User: How does a small binder grip a site made of exposed strand backbone, a partly nonpolar helix and charged loops? The target is an ATP-binding protein from Streptomyces.

Target sequence: METTTRACARIVLSAADIDRWPDASDIRLPAAAKCRSRSLTVYFPAMDRAVPICRHLSGLWLEEQGLADRDVRYTTLLVTTELATNAIVHTDSTVIIASLRRNRTHLRVQVRDQGRTATEKHWHKVPGFGRGLGIVAGCTREFGTHVDDDGARTIWATVALTAH

Starting binder: QRVSIRFNLESPMDKRLLLIFLYLLEEYLGQYSERIPLRVFLEKFEEFKAKYAGKSPTQEEYDGFAKEVVEGLRRQ

Modelled complex:
């Protein structure tokens, strides 16, 4: 029976944090993430300007994990970006939760939102949106989605880690 | 009580089903999501995925399936 390591890296972004980016140069991983935490979780409101911050934090976490392979890094940051964008565009969530979790062989990226349709009823076609998830599907090992009893939606994908 | 759908992208069949899924998901989100819960959409798609388990659908079957799902959503 393998012992489960507790995830310690949690970051909450406020709207003010997002509005100050990149001038909020002190946005960084909490000290607990440097304790070989196998997961990162970022909470943010449905603001498109949160996406580059989430990507930045994911990059810092990948460095702390020693995941130096360029293809793994590129793929993971791409997946994070595309899943976070999907949640922002399609829901009226007050909070969106992006998570990265790894073991020795794979990394799972997931984004959870509240599943509610955006409050604006005028849907505009988002150029390239469907293509973004298609790109994720083309570079990941597994892809899935689920919905919980409260209506919360999760989209996730896994990236194979190279031997280290 | 959780409704899930999953695709193994090492499987050529699952790759094709995922492309259909992503197309239909975009249609659902754009036109039906205020009226039809995501759970219902996922259940209908899972029913289709199970129907074609171990088969190789033709392009015509592909297209017919997409029409069936959209028609089912419209009737909700």
């Amino acid at each position: 029976m393998e012992t489960t390591t507790r995830a310690c890296a949690r970051i909450v972004l406020s709207a003010a944090d997002i509005d100050r980016w990149p001038d909020a140069s002190d946005i960084r991983l909490p000290a607990a993430a440097k304790c070989r935490s196998r997961s990162l979780t970022v909470y943010f409101p449905a603001m498109d300007r949160a996406v580059p911050i989430c990507r930045h934090l994911s990059g810092l976490w990948l460095e702390e994990q020693g995941l130096a392979d360029r293809d793994v890094r590129y793929t993971t940051l791409l997946v994070t970006t595309e899943l976070a964008t999907n949640a922002i565009v399609h829901t009226d969530s007050t909070v969106i939760i992006a998570s990265l979790r790894r073991n020795r062989t794979h990394l799972r990226v997931q984004v959870r939102d509240q599943g509610r349709t955006a409050t604006e009823k005028h849907w505009h076609k988002v150029p390239g949106f469907g293509r973004g998830l298609g790109i994720v599907a083309g570079c990941t090992r597994e892809f899935g989605t689920h919905v919980d009893d409260d209506g919360a939606r999760t989209i996730w994908a896994t990236v194979a880690l190279t031997a280290h | 009580q959780r409704v899930s759908i999953r695709f193994n992208l090492e499987s050529p069949m699952d790759k094709r089903l995922l492309l259909i899924f992503l197309y239909l998901l975009e249609e659902y989100l754009g036109q039906y999501s205020e009226r039809i819960p995501l759970r219902v959409f996922l259940e209908k798609f899972e029913e289709f995925k199970a129907k074609y388990a171990g088969k190789s659908p033709t392009q015509e079957e592909y297209d017919g399936f997409a029409k069936e799902v959209v028609e089912g959503l419209r009737r909700q």

Expert: It must replace the water around polar groups with partners of its own while fitting the nonpolar surface. All structures and outcomes here come from computed interfaces, not from measured affinities. Each candidate is built on and compared with the template, the best design so far.

User: The binder's Phe21, in its first helix, rests on the target's Thr145. What does phenylalanine 21 to aspartate do?

Expert: It is predicted to be strongly deleterious. No reliable bound arrangement emerges, probably because a charge that is costly to bury replaces a broad packing surface.

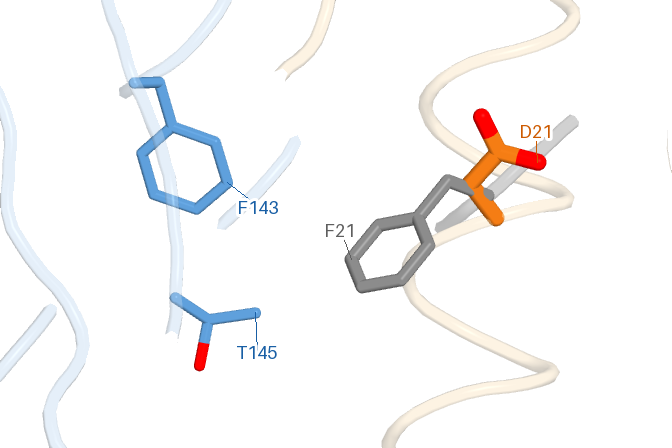
Phenylalanine 21 to aspartate, with the old side chain gray, the new one orange and target Phe143 and Thr145 blue. These views use one predicted model apiece and draw its polar contacts as dashes; the text follows the consensus of the predictions, so the two can differ.

User: What about valine 3 to asparagine with phenylalanine 7 to alanine? These strand residues pair backbones with target Val147 and Phe143, respectively, and Phe7 also leans against Phe143.

Expert: Together they are predicted to be highly deleterious, leaving the binder's placement uncertain. Weaker strand preference or lost ring packing could be responsible.

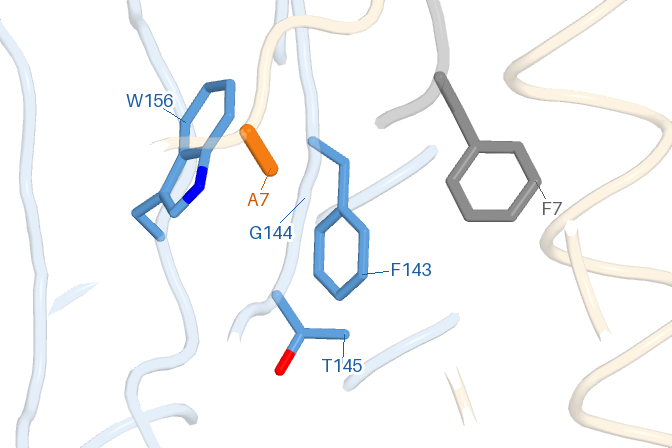
Phenylalanine 7 to alanine, overlaid on the earlier pose, near target Phe143, Gly144, Thr145 and Trp156.

User: And tyrosine 23 to arginine with glutamate 34 to tyrosine? Tyr23, in the first helix, has no lasting target contact; Glu34, in the second, touches target Thr117.

Expert: This pair is predicted to be beneficial and becomes the template. Arg23 finds no consistent partner, Tyr34 grazes target Ala118 and His124, and binder Leu29 leaves target His90. These contacts don't explain the gain.

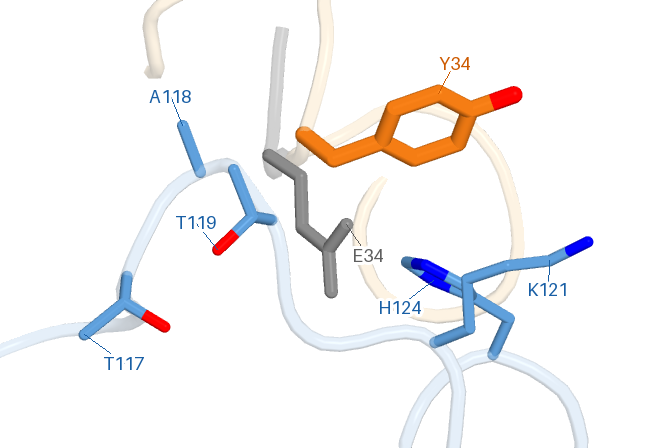
Glutamate 34 to tyrosine, near target Thr117, Ala118 and His124.

User: Back at the ring lying against target Phe143, how does phenylalanine 7 to tyrosine fare?

Expert: The prediction is strongly deleterious, with no dependable pose. The site may lack room or a partner for the added hydroxyl.

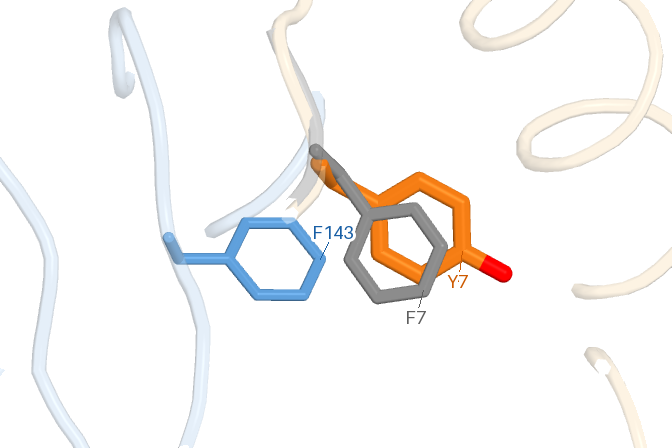
Phenylalanine 7 to tyrosine, beside target Phe143.

User: The binder's terminal Gln1 brushes target Val147, Asp148 and Asp149. What about glutamine 1 to lysine?

Expert: It is predicted to be neutral, so the template stays. Lys1 hydrogen-bonds to target Asp149 through its backbone, which presumably needs no particular side chain.

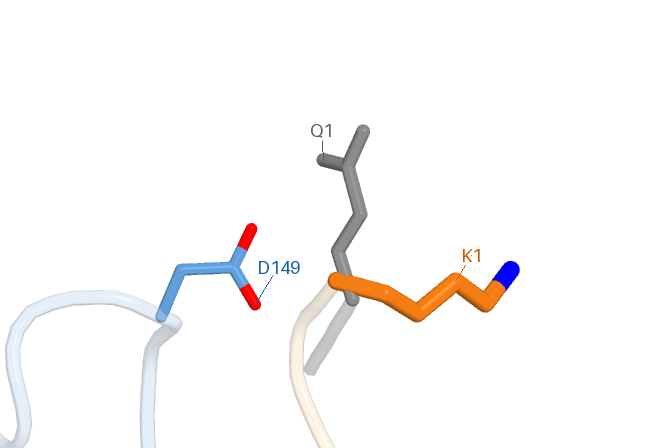
Glutamine 1 to lysine, beside target Asp149.

User: Suppose arginine 6 to valine accompanies tyrosine 34 to glutamate. Arg6, on the strand, lies against target Trp156, while Tyr34 skims target Ala118 and His124.

Expert: That candidate is predicted to be severely deleterious and has no convincing placement. Valine may be too short to cover Trp156, but the reversal at position 34 could also contribute.

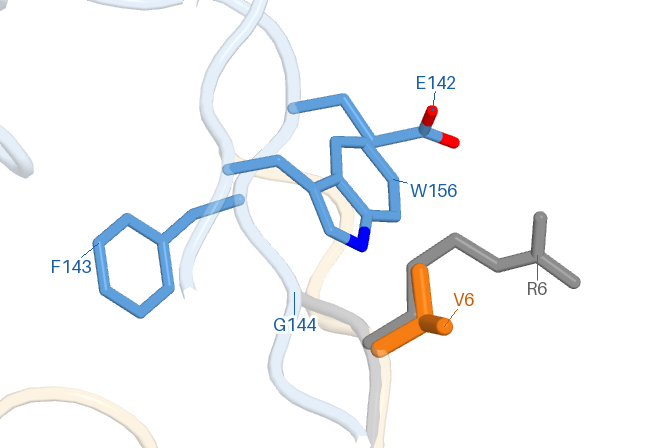
Arginine 6 to valine, near target Glu142, Phe143, Gly144 and Trp156.

User: What of serine 33 to threonine, in a binder loop that just reaches target Arg116?

Expert: The mutation is predicted to be neutral and isn't kept. Thr33 makes no persistent contact, suggesting that the serine's light touch matters little.

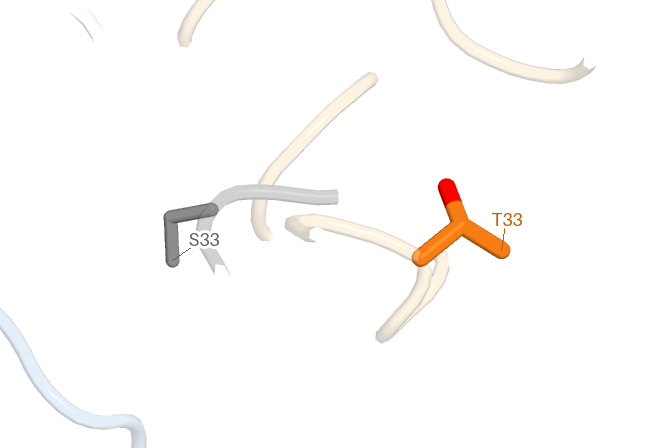
Serine 33 to threonine, with the old binder overlaid on the new pose and no target residue close enough to draw.

User: Binder Arg2, just before the strand, packs against and hydrogen-bonds to target His146, and forms a salt bridge with target Asp148. How does arginine 2 to lysine do?

Expert: It is predicted to be strongly deleterious. Lys2 retains only the His146 packing, while binder Leu29 and Ser33 settle against target His90 and Arg116, respectively. Positive charge alone seems insufficient, though the lost bonds may not explain so large a drop.

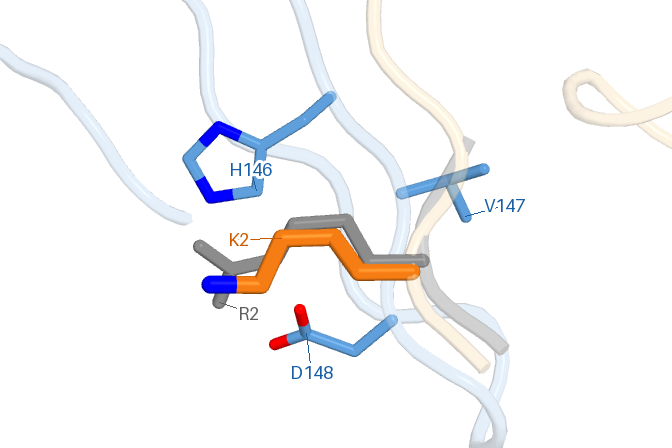
Arginine 2 to lysine, near target His146, Val147 and Asp148.

User: And arginine 2 to asparagine, starting from those same His146 and Asp148 contacts?

Expert: This is predicted to be strongly beneficial and becomes the template. Asn2 hydrogen-bonds with target Asp149, using both its own backbone and the aspartate's. The pose shifts: binder Leu9 gains packing against target Ala137, Thr140 and Phe143, binder Leu38 leaves target Val147 and Arg153, and binder Arg39 loses its bond to target Asp148's backbone. The salt bridge is apparently dispensable, and a shorter, neutral residue may let the binder seat better.

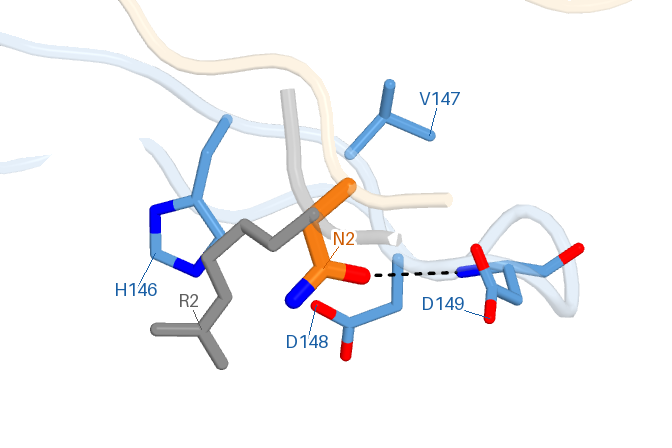
Arginine 2 to asparagine, near target His146, Val147, Asp148 and Asp149.

User: Consider tyrosine 32 to phenylalanine with leucine 73 to tyrosine. Loop residue Tyr32 grazes target Arg116, Ala118, Glu120 and Trp123; Leu73, in the third helix, sits against that tryptophan.

Expert: The combination is predicted to be highly deleterious, and no trustworthy pose results. A bulkier residue 73 might crowd Trp123, but neither mutation is tested alone.

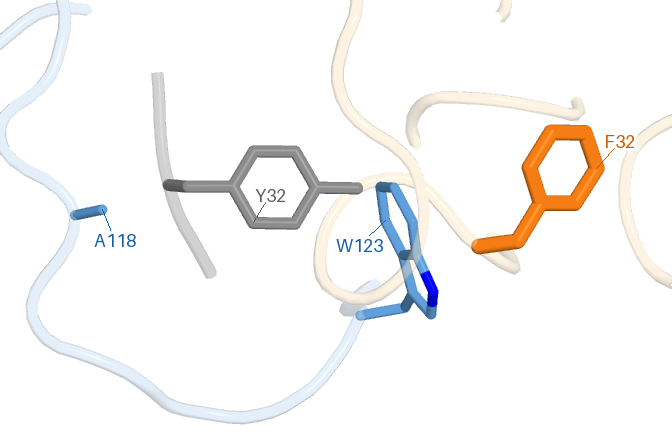
Tyrosine 32 to phenylalanine, overlaid on the earlier pose, near target Ala118 and Trp123.

User: What happens with phenylalanine 7 to leucine, at the contact with target Phe143?

Expert: A strongly deleterious effect is predicted, without a settled binding mode. Since tyrosine also fares badly, the site probably favors phenylalanine's flat, wholly nonpolar ring.

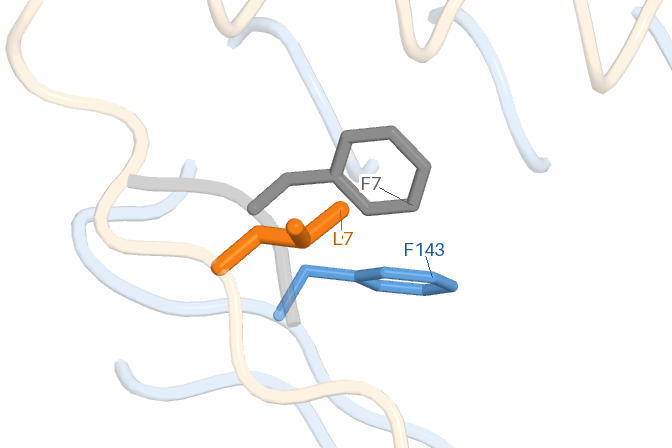
Phenylalanine 7 to leucine, beside target Phe143.

User: Gly30, in a binder loop, lightly touches target Arg116, His122, Trp123 and His124. What about glycine 30 to glutamate?

Expert: It is predicted to be severely deleterious, and the binder can't be placed reliably. The loop may need glycine's small size or unusual backbone angles.

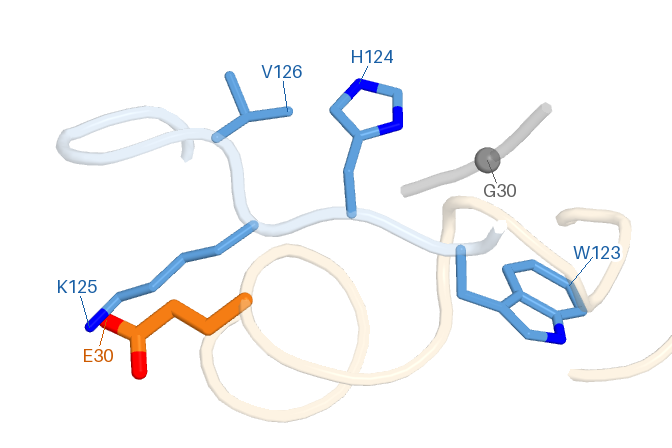
Glycine 30 to glutamate, overlaid on the earlier pose, near target Trp123, His124, Lys125 and Val126.

User: And arginine 35 to aspartate? This second-helix arginine rests on target Val147 and hydrogen-bonds to the target backbone at Asp148 and Asp149.

Expert: The charge reversal is predicted to be neutral and isn't carried forward. Asp35 keeps the Val147 packing without the hydrogen bonds, so those seem to add little.

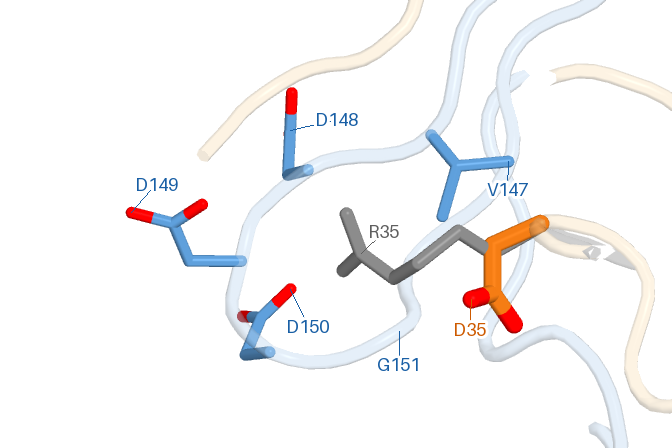
Arginine 35 to aspartate, near target Val147, Asp148 and Asp149.

User: How about asparagine 2 to glycine with glutamate 26 to phenylalanine? Asn2 bonds with target Asp149. Glu26, in the first helix, touches target Pro127 and hydrogen-bonds to the target backbone at Val126 and Gly128.

Expert: They are predicted to be deleterious. Gly2 only brushes target His146 through Asp149, and Phe26 lies against target Phe129 and Gly130. Among other changes, binder Val3 and Ser4 gain bonds to target His146, while binder Phe21 leaves target Thr145. The new contacts may not repay those lost, though blame can't be assigned to either mutation.

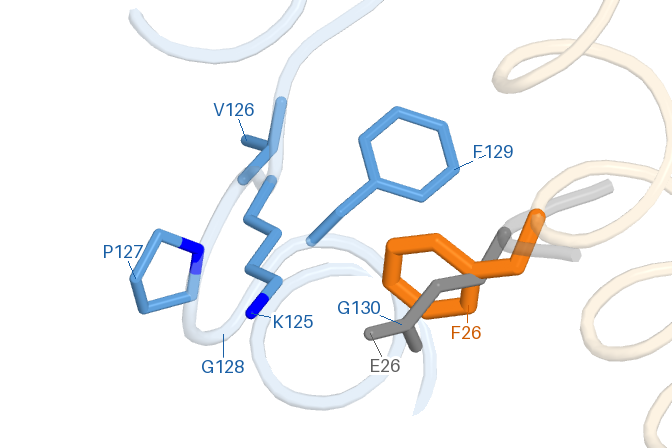
Glutamate 26 to phenylalanine, near target Lys125 through Gly130.

User: What does tyrosine 32 to aspartate do, given the ring's faint contacts with target Arg116, Ala118, Glu120 and Trp123?

Expert: Its predicted effect is neutral, leaving the template unchanged. Asp32 just reaches target Ala118, and binder Arg6 comes near the like-charged target Arg108. The ring seems unnecessary, which casts suspicion on leucine 73 to tyrosine in the earlier pair.

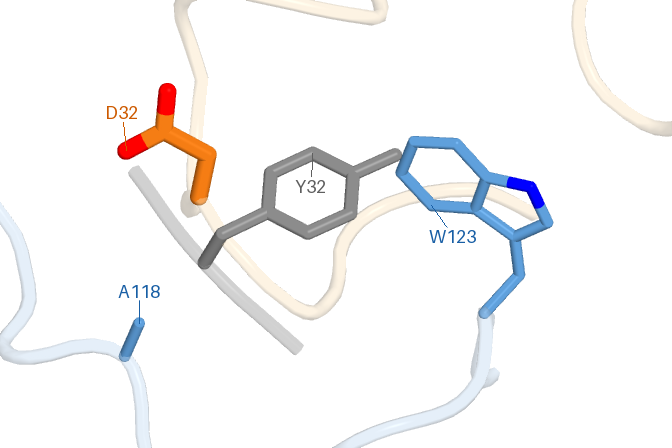
Tyrosine 32 to aspartate, near target Ala118 and Trp123.

User: Take leucine 22 to glutamine with glutamate 27 to lysine, both in the first helix. Leu22 contacts target Leu133, and Glu27 lies against target Lys125 in a salt bridge.

Expert: This candidate is predicted to be strongly deleterious. It adopts a different pose, with Gln22 touching target Gly134 and bonding to its backbone, and Lys27 lacking a steady partner. Lost nonpolar packing and repulsion from Lys125 are both plausible causes.

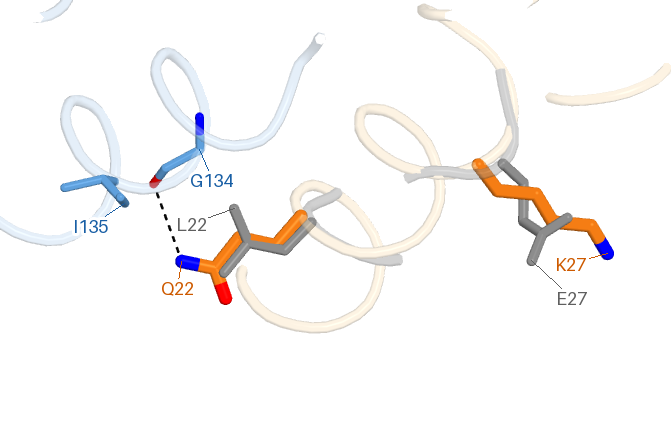
Leucine 22 to glutamine and glutamate 27 to lysine, with the old binder overlaid on the new pose, near target Gly134 and Ile135.

User: Which design ranks highest overall?

Expert: The template carrying arginine 2 to asparagine, tyrosine 23 to arginine and glutamate 34 to tyrosine. Together these are predicted to be strongly beneficial relative to the start, with a confidently modelled interface.

Final sequence: QNVSIRFNLESPMDKRLLLIFLRLLEEYLGQYSYRIPLRVFLEKFEEFKAKYAGKSPTQEEYDGFAKEVVEGLRRQ

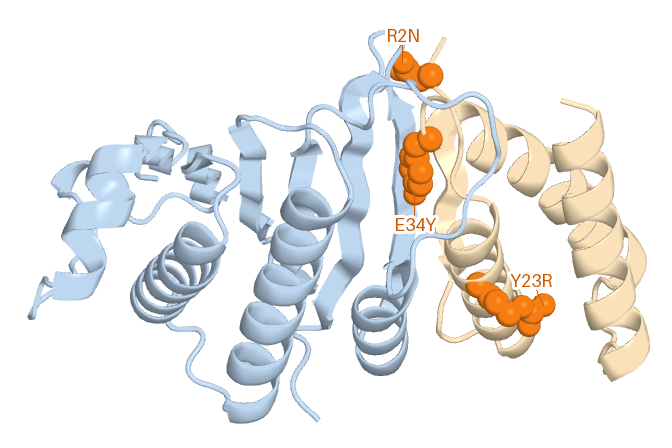
The final complex, with the target pale blue, the binder pale orange and side chains that differ from the start as orange spheres.

User: So what does this target want from a binder?

Expert: The predictions favor backbone pairing from binder Val3, Ile5, Phe7 and Leu9 to target Val147, Thr145, Phe143 and Arg141. They prefer phenylalanine at binder position 7, asparagine over arginine or lysine at 2, a nonpolar ring over aspartate at 21, and glycine over glutamate at 30.

Less certainly, since the mutations come in pairs, they favor binder Leu22 against target Leu133, Leu73 against target Trp123, Arg6 against target Trp156, and Glu26 and Glu27 along the target's Lys125 loop. The same holds for binder Tyr34, which in the final model bonds to target Thr145 and rests on target Val147 and Arg153.

Binder positions 1, 32, 33 and 35 appear tolerant. Elsewhere, the predictions argue against making nonpolar contacts polar, or assuming that a similar side chain will fit.